The target was a restriction endonuclease from Streptomycetaceae, possibly a single domain of it.

Target sequence: MPTSGPLIAGEVSLPEVMARLRHDRPVFHSEADLQHSFARVLWELAPEVSSRLEVRQDVPDTTGRRYLDLLCIGPSARTAIEFKYRTAKWTGTAGPDQEQYALRSHSAADLARLGFVSDIARLERFGNRPDQNGLALLITNEAGLWLPSKQNDTRDREFRLHEGRTLPNRLLWGGGDYPRNTRTLHGAYTLNWQPYSLQDGPGGEFRYLAVVTDPVPVPDLTTRP

Starting minibinder: MKKFKNIQEMIDYGEKVLKKKFSPKAYKAFRRSARRMRKFGVSRRDFYLFLLDFINFLRRARR

Folding the sequences together gives this model.
Amino acid sequence: MPTSGPLIAGEVSLPEVMARLRHDRPVFHSEADLQHSFARVLWELAPEVSSRLEVRQDVPDTTGRRYLDLLCIGPSARTAIEFKYRTAKWTGTAGPDQEQYALRSHSAADLARLGFVSDIARLERFGNRPDQNGLALLITNEAGLWLPSKQNDTRDREFRLHEGRTLPNRLLWGGGDYPRNTRTLHGAYTLNWQPYSLQDGPGGEFRYLAVVTDPVPVPDLTTRP
Amino acid sequence: MKKFKNIQEMIDYGEKVLKKKFSPKAYKAFRRSARRMRKFGVSRRDFYLFLLDFINFLRRARR
Repeated sequence: MPTSGPLIAGEVSLPEVMARLRHDRPVFHSEADLQHSFARVLWELAPEVSSRLEVRQDVPDTTGRRYLDLLCIGPSARTAIEFKYRTAKWTGTAGPDQEQYALRSHSAADLARLGFVSDIARLERFGNRPDQNGLALLITNEAGLWLPSKQNDTRDREFRLHEGRTLPNRLLWGGGDYPRNTRTLHGAYTLNWQPYSLQDGPGGEFRYLAVVTDPVPVPDLTTRP
Repeated sequence: MKKFKNIQEMIDYGEKVLKKKFSPKAYKAFRRSARRMRKFGVSRRDFYLFLLDFINFLRRARR
């Protein structure tokens, strides 16, 4: 069954969740902090939606990970969510509680690109239920993730996440030299980054990237392609 | 940036776009979100970002 675009578990829109999340938590201490905060906001907006963290999945993924970060269960639909929080160095005070932050550079932007594409691929496989869509959500202040790369000859050249890119259906790491990192996507995904928050100083611009995957139909064993 | 004088103008615009171009389900979801955001007291800037995100996600999904 088709999903309703930006709805989480059929009940609340992602843009509304992000607006409330941005208001309460313009910066996070960690990915776990993001996941917890997201689930809290979801509960406040739509108490009929249940949240389950770190749900074991029967379908293996290509990255070896077996746990889904968050499963949102509503009365008529479900949303499976994979989170990424990637930081460049930033020090400052943020949010309604005026908390102090000292974010470190995560480095390895190439692995961040691989990881996000891997999340999309995993969510397509987890979405083999007609009532379940997927959401890959990345929040970051690493501008190099949304800007075009100046270098065309890197291992991750097929995994770019810059604004406006449409991901190919097959992505090769190092031009195929690392076959374990090949990813296959069934959907068509054009990437559009959205503002998240703006803090003072270098590294203060946060954006998010969200990719929604549709459920994959269950194969009919009598008509296999 | 598209000009809007206040949140009500943003709501009117969103309702107009969604009623004409998208499903009744998307329209209802937008209205629910807009109601909750006004009750919460979000800033004009945050509502603007919500409006853009909502419409852009739907336009990308329709392709």

All structures and outcomes described here were predicted by a model, and none was measured in an experiment.

The first variant, F40Q/F50Y, changed two binder aromatics: Phe40 in helix 2, which lay against the target's Arg20 and His23, and Phe50 in helix 3, which covered its Pro15 and Glu16. Predicted affinity decreased sharply. The variant could not be placed reliably on the target, so no contacts explain the loss, though both substitutions added polarity to packing positions.

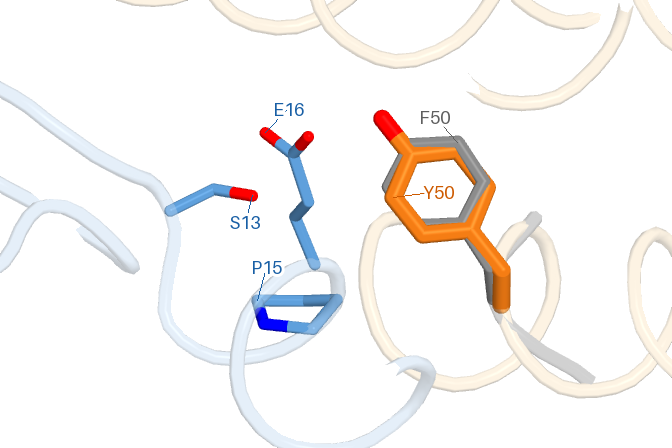
F50Y near target Ser13, Pro15 and Glu16, with the old side chain in gray, the new one in orange and target residues in blue. In every panel, a dashed line is a polar contact in that particular model; only those that persist from model to model count as bonds in the text.

D53E lengthened a helix 3 aspartate that touched target Pro15 and Gln194 and hydrogen-bonded to Tyr208. It was computed to be favorable and became the current lead. Glu53 kept those contacts, packed against Tyr208 and formed a salt bridge with target Arg22. The extra methylene probably let the carboxylate reach the arginine without giving up the tyrosine.

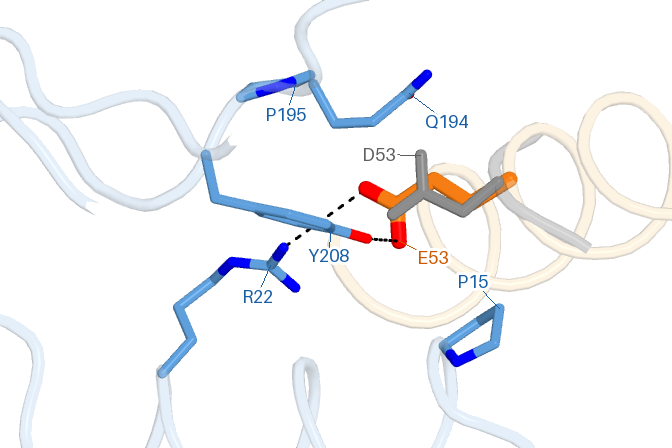
D53E among target Pro15, Arg22, Gln194 and Tyr208.

In helix 2, A29S/S33A replaced Ala29, which rested on target Leu7, and Ser33, which hydrogen-bonded to target Ser13 and Glu16. This variant was predicted to bind worse than the current lead. Ser29 only grazed Leu7 and Ser13, Ala33 touched Glu16 without hydrogen bonding, and binder Met37 lost its contact with Glu16. Removing the Ser33 hydroxyl is a plausible cause, although neither substitution was tried alone.

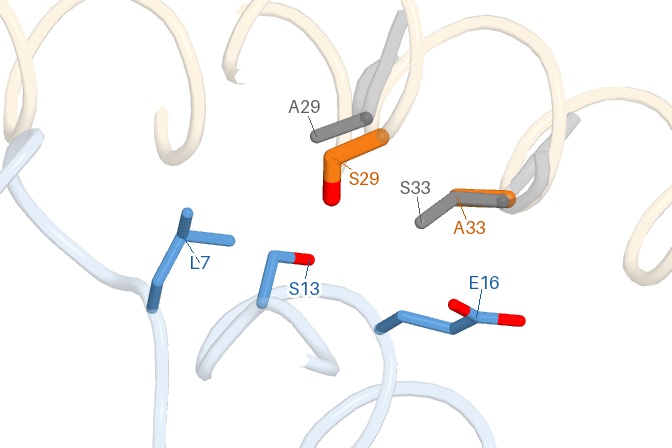
A29S/S33A beside target Leu7, Ser13 and Glu16.

L49F put an aromatic ring in helix 3, where leucine had met target Pro195. The substitution was predicted to be harmful. Phe49 still met Pro195, and binder Asp46 gained a salt bridge with target Arg22, so the contacts do not account for the result.

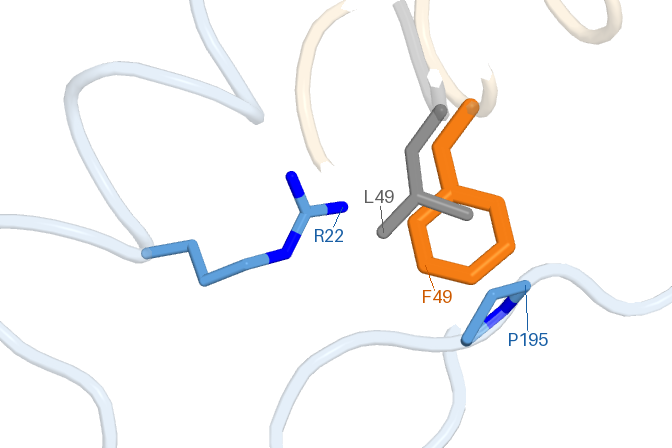
L49F near target Arg22 and Pro195.

F40Q/L49E placed polar side chains at binder Phe40, which leaned on target Arg20 and His23, and at Leu49, the partner of target Pro195. Predicted affinity decreased. Gln40 only brushed target Arg20 and Leu45, and Glu49 made no lasting contact. Binder Arg36 gained a hydrogen bond to the Leu45 backbone and Phe54 reached target Pro6, but these gains apparently did not offset the lost nonpolar packing.

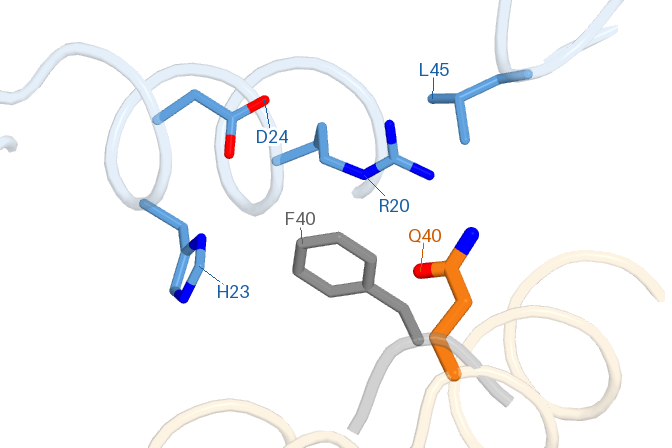
F40Q with target Arg20, His23, Asp24 and Leu45.

R36F/M37K altered neighboring helix 2 residues that both lay against target Glu16, with Arg36 also forming a salt bridge to it. The pair was computed to be strongly unfavorable, and no dependable binding arrangement emerged. Phenylalanine cannot pair with a carboxylate, and a lysine one position along may have been poorly placed to take over, but the two effects cannot be separated.

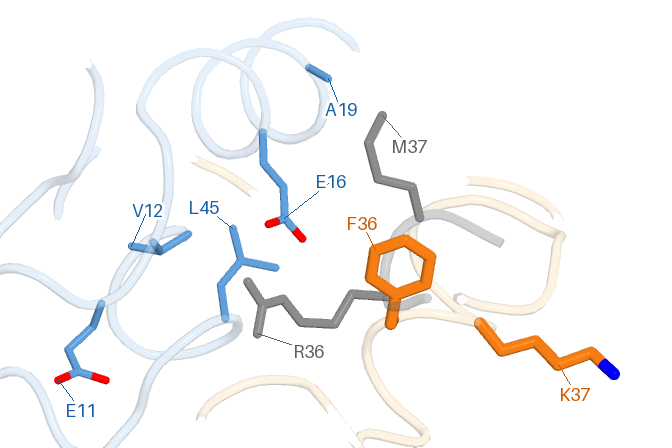
R36F/M37K laid onto the earlier design's pose, near target Glu16, Ala19 and Leu45.

F57E exchanged a helix 3 ring that nestled among target Pro6, Leu14, Ala210 and Val212 for an acid. The variant was predicted to bind worse. Glu57 retained only Pro6, and the salt bridge to target Arg22 passed from binder Glu53 to Asp46. This hydrophobic patch probably offered a carboxylate nothing in return for shedding its water.

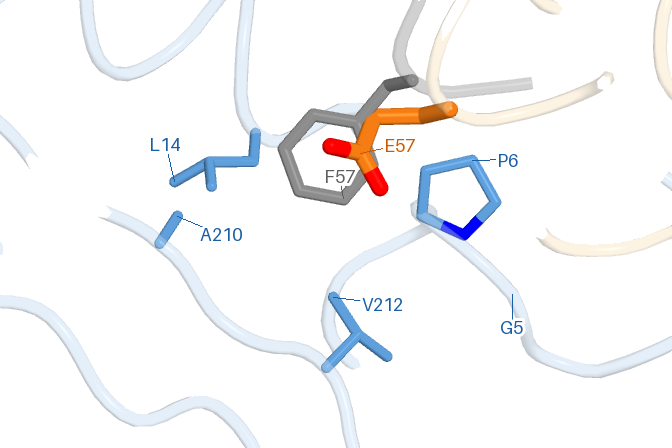
F57E facing target Pro6, Leu14, Ala210 and Val212.

Y27F/E53D removed the hydroxyl of helix 2 Tyr27, which had no regular target contact, and shortened Glu53, which engaged target Pro15, Arg22, Gln194 and Tyr208. The combination was predicted to be damaging. Phe27 stayed off the target, while Asp53 kept the Tyr208 hydrogen bond but lost its packing there and the Arg22 salt bridge. Since this reversed the isolated D53E substitution, the shorter acid was the likelier cause.

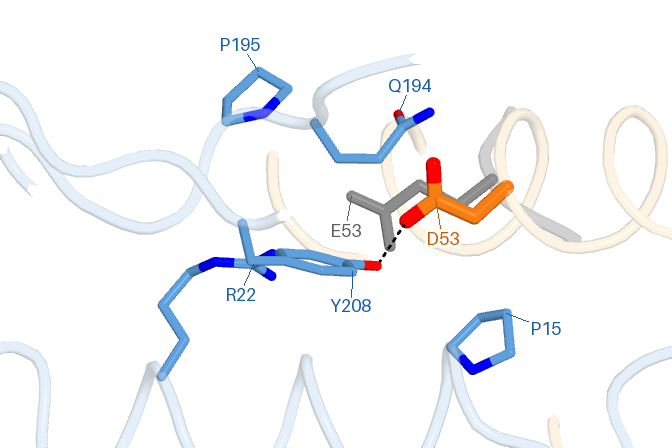
E53D among target Pro15, Arg22, Gln194 and Tyr208.

M37L/D46I changed helix 2 Met37, which touched target Glu16, and helix 3 Asp46, which only skimmed target Arg22. Predicted affinity increased greatly, and this variant, still carrying Glu53, became the current lead. Leu37 spread across target Glu16, Ala19 and Arg20, and Ile46 settled against Ala19, Arg22 and His23. Elsewhere, binder Arg36 gained a hydrogen bond to the target's Leu45 backbone, while Leu49 and Phe57 added packing with target Arg22 and Tyr208, respectively. Together, the branched side chains probably buried Ala19 and the nonpolar parts of its neighbors on the target helix. Their individual contributions remained unknown.

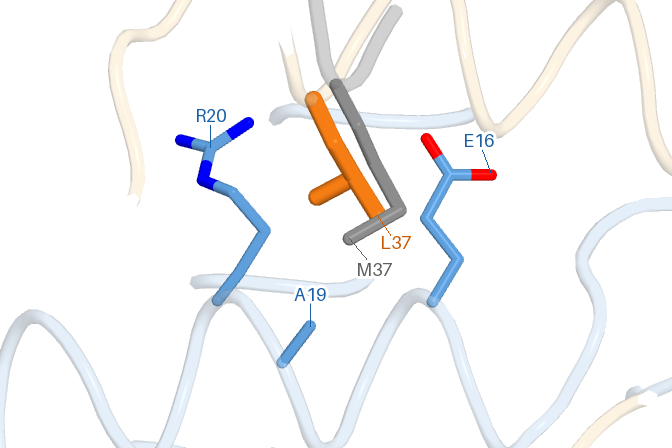
M37L against target Glu16, Ala19 and Arg20.

R36S/F50W shortened binder Arg36, which linked to target Glu16 and the Leu45 backbone, and enlarged Phe50, which sat on target Pro15 and Glu16. The variant was predicted to bind much worse than the current lead. Ser36 hydrogen-bonded to Glu16 but supplied neither the salt bridge nor the backbone bond, and Trp50 touched target Pro15 and Ala19, leaving Glu16. Lost charge pairing, an oversized ring or both could have been responsible.

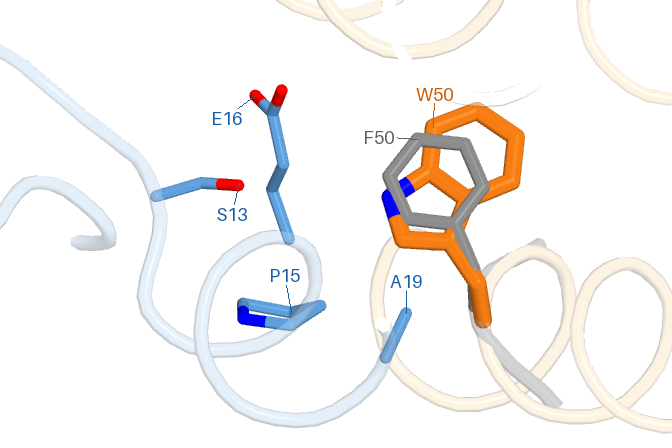
F50W near target Pro15, Glu16 and Ala19.

R45V replaced a helix 3 arginine that made only glancing contact with target Pro195. It was computed to be highly unfavorable, with no trustworthy placement on the target. So faint a contact does not explain the loss. Valine is a poorer helix former than arginine, so the substitution may have disturbed the binder's own structure.

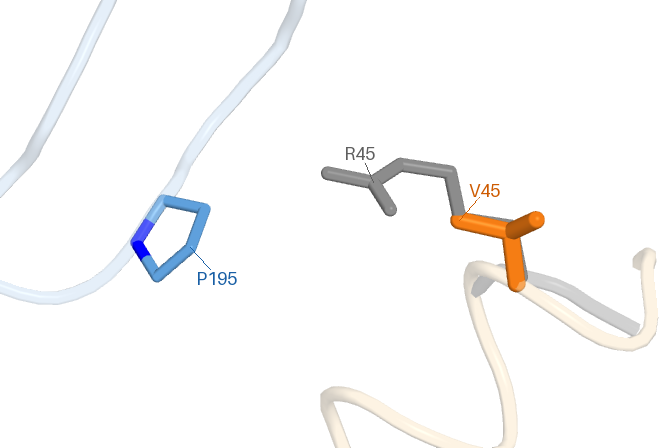
R45V laid onto the earlier design's pose, beside target Pro195.

R59E reversed the charge of a helix 3 residue that had no consistent contact with the target. Predicted affinity was essentially unchanged, and the current lead was kept. Glu59 likewise found no partner, which probably explains the tolerance, although binder Arg60 gained a hydrogen bond to the backbone of target Ala210.

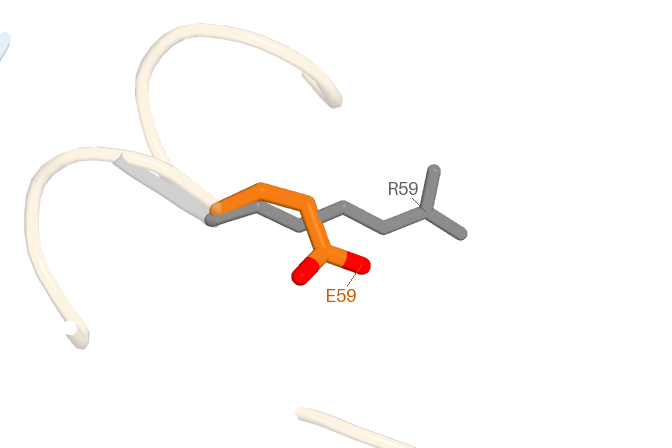
R59E, with no target residue close enough to be drawn.

S23T added a methyl group to a binder loop serine that did not steadily engage the target. It was predicted to be harmless but offered no gain and was not carried forward. Thr23 made no lasting contact either. Binder Arg32 lost its hydrogen bond to the backbone of target Glu11, suggesting that this bond contributed little.

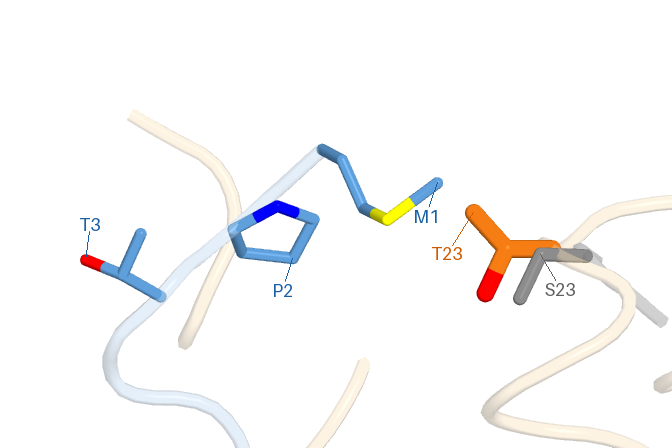
S23T near target Met1, Pro2 and Thr3.

In helix 3, F57E/R60Q changed Phe57, by now in contact with target Pro6, Leu14, Pro15, Tyr208 and Ala210, and Arg60, which lay along target Asn192 and hydrogen-bonded to it. The pair was computed to be unfavorable. Glu57 again held only Pro6, and Gln60 kept the hydrogen bond without the packing. Given the earlier result for F57E alone, losing the ring was probably enough to explain this.

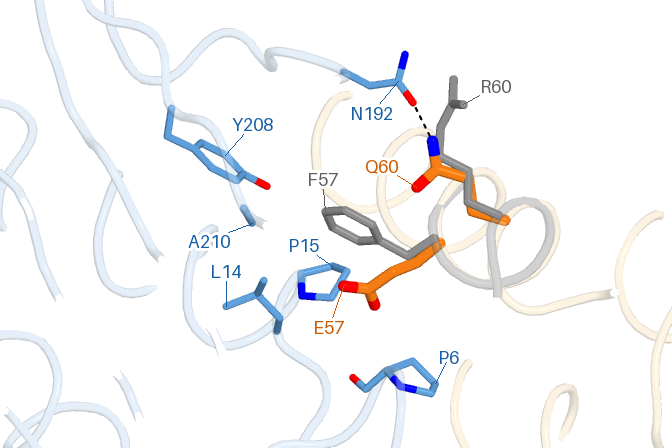
F57E/R60Q with target Pro6, Leu14, Asn192, Tyr208 and Ala210.

F54K introduced a charge in helix 3 where phenylalanine had covered target Ser13 and Pro15. It was predicted to be severely damaging, and the complex could not be modelled with confidence. A flexible, charged lysine was presumably a poor replacement for a flat ring against proline, though there were no new contacts to confirm this.

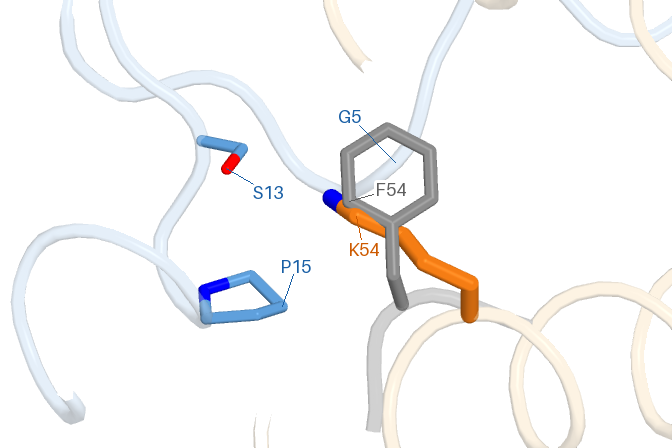
F54K laid onto the earlier design's pose, near target Gly5, Ser13 and Pro15.

K39E swapped a helix 2 lysine with no persistent target contact for glutamate. The substitution was predicted to be tolerated, with no real change, and the current lead stood. Glu39 also stayed clear of the target, so the sign of this charge seemed to matter little.

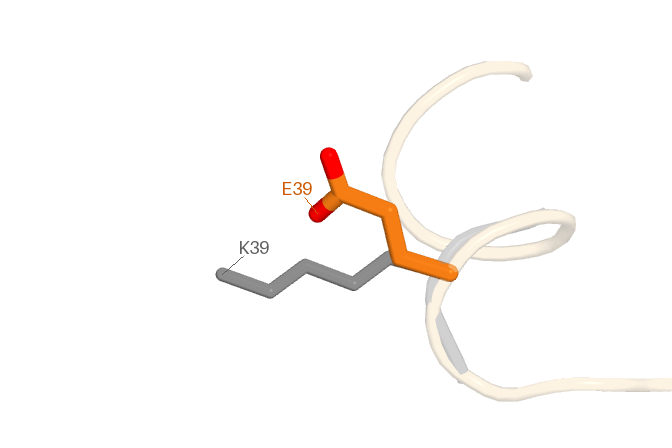
K39E, with no target residue within drawing range.

K25D placed an acid in helix 2 where lysine had lightly touched target Ser4. Predicted affinity stayed about level, and the substitution was not retained. Asp25 had no stable target contact, and binder Phe57 lost its packing with target Tyr208. Both lost contacts were apparently dispensable.

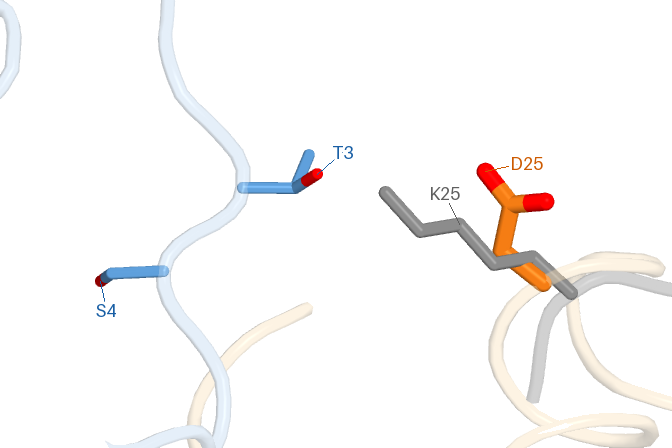
K25D near target Thr3 and Ser4.

The best design overall carried M37L/D46I/D53E. It was predicted to bind much better than the starting minibinder, and its interface was modelled with confidence.

Final sequence: MKKFKNIQEMIDYGEKVLKKKFSPKAYKAFRRSARRLRKFGVSRRIFYLFLLEFINFLRRARR

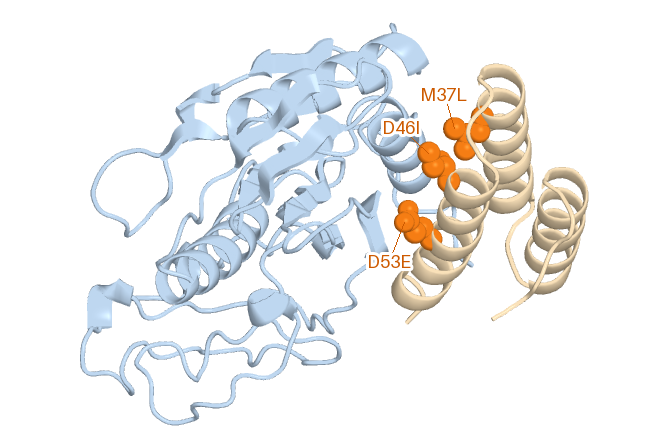
The final complex, with the target in pale blue, the binder in pale orange and the side chains of M37L/D46I/D53E as orange spheres.

The predictions favored a binder that covered the target helix from Leu14 to His23 with nonpolar side chains. Binder Phe50 and Phe54 met target Pro15, Phe40 lay over Arg20 and His23, and Phe57 occupied the patch formed by Pro6, Leu14 and Ala210. Branched aliphatic residues at binder positions 37 and 46, tried only as a pair, suited the surface around target Ala19, and leucine was preferred to phenylalanine at 49. The favored polar contacts came from a glutamate at 53, long enough to join target Arg22 and Tyr208, and from binder Ser33 and Arg36 facing target Glu16, though those two were changed only alongside other substitutions.

The predictions argued against lysine at binder position 54, glutamate at 57, the shorter aspartate at 53 and valine at 45, despite that position's marginal contact. Paired substitutions that made 40 or 49 polar or enlarged the ring at 50 were also disfavored. The substitutions tried at 23, 25, 39 and 59 left predicted affinity about the same, making these the likeliest places to adjust the binder's surface.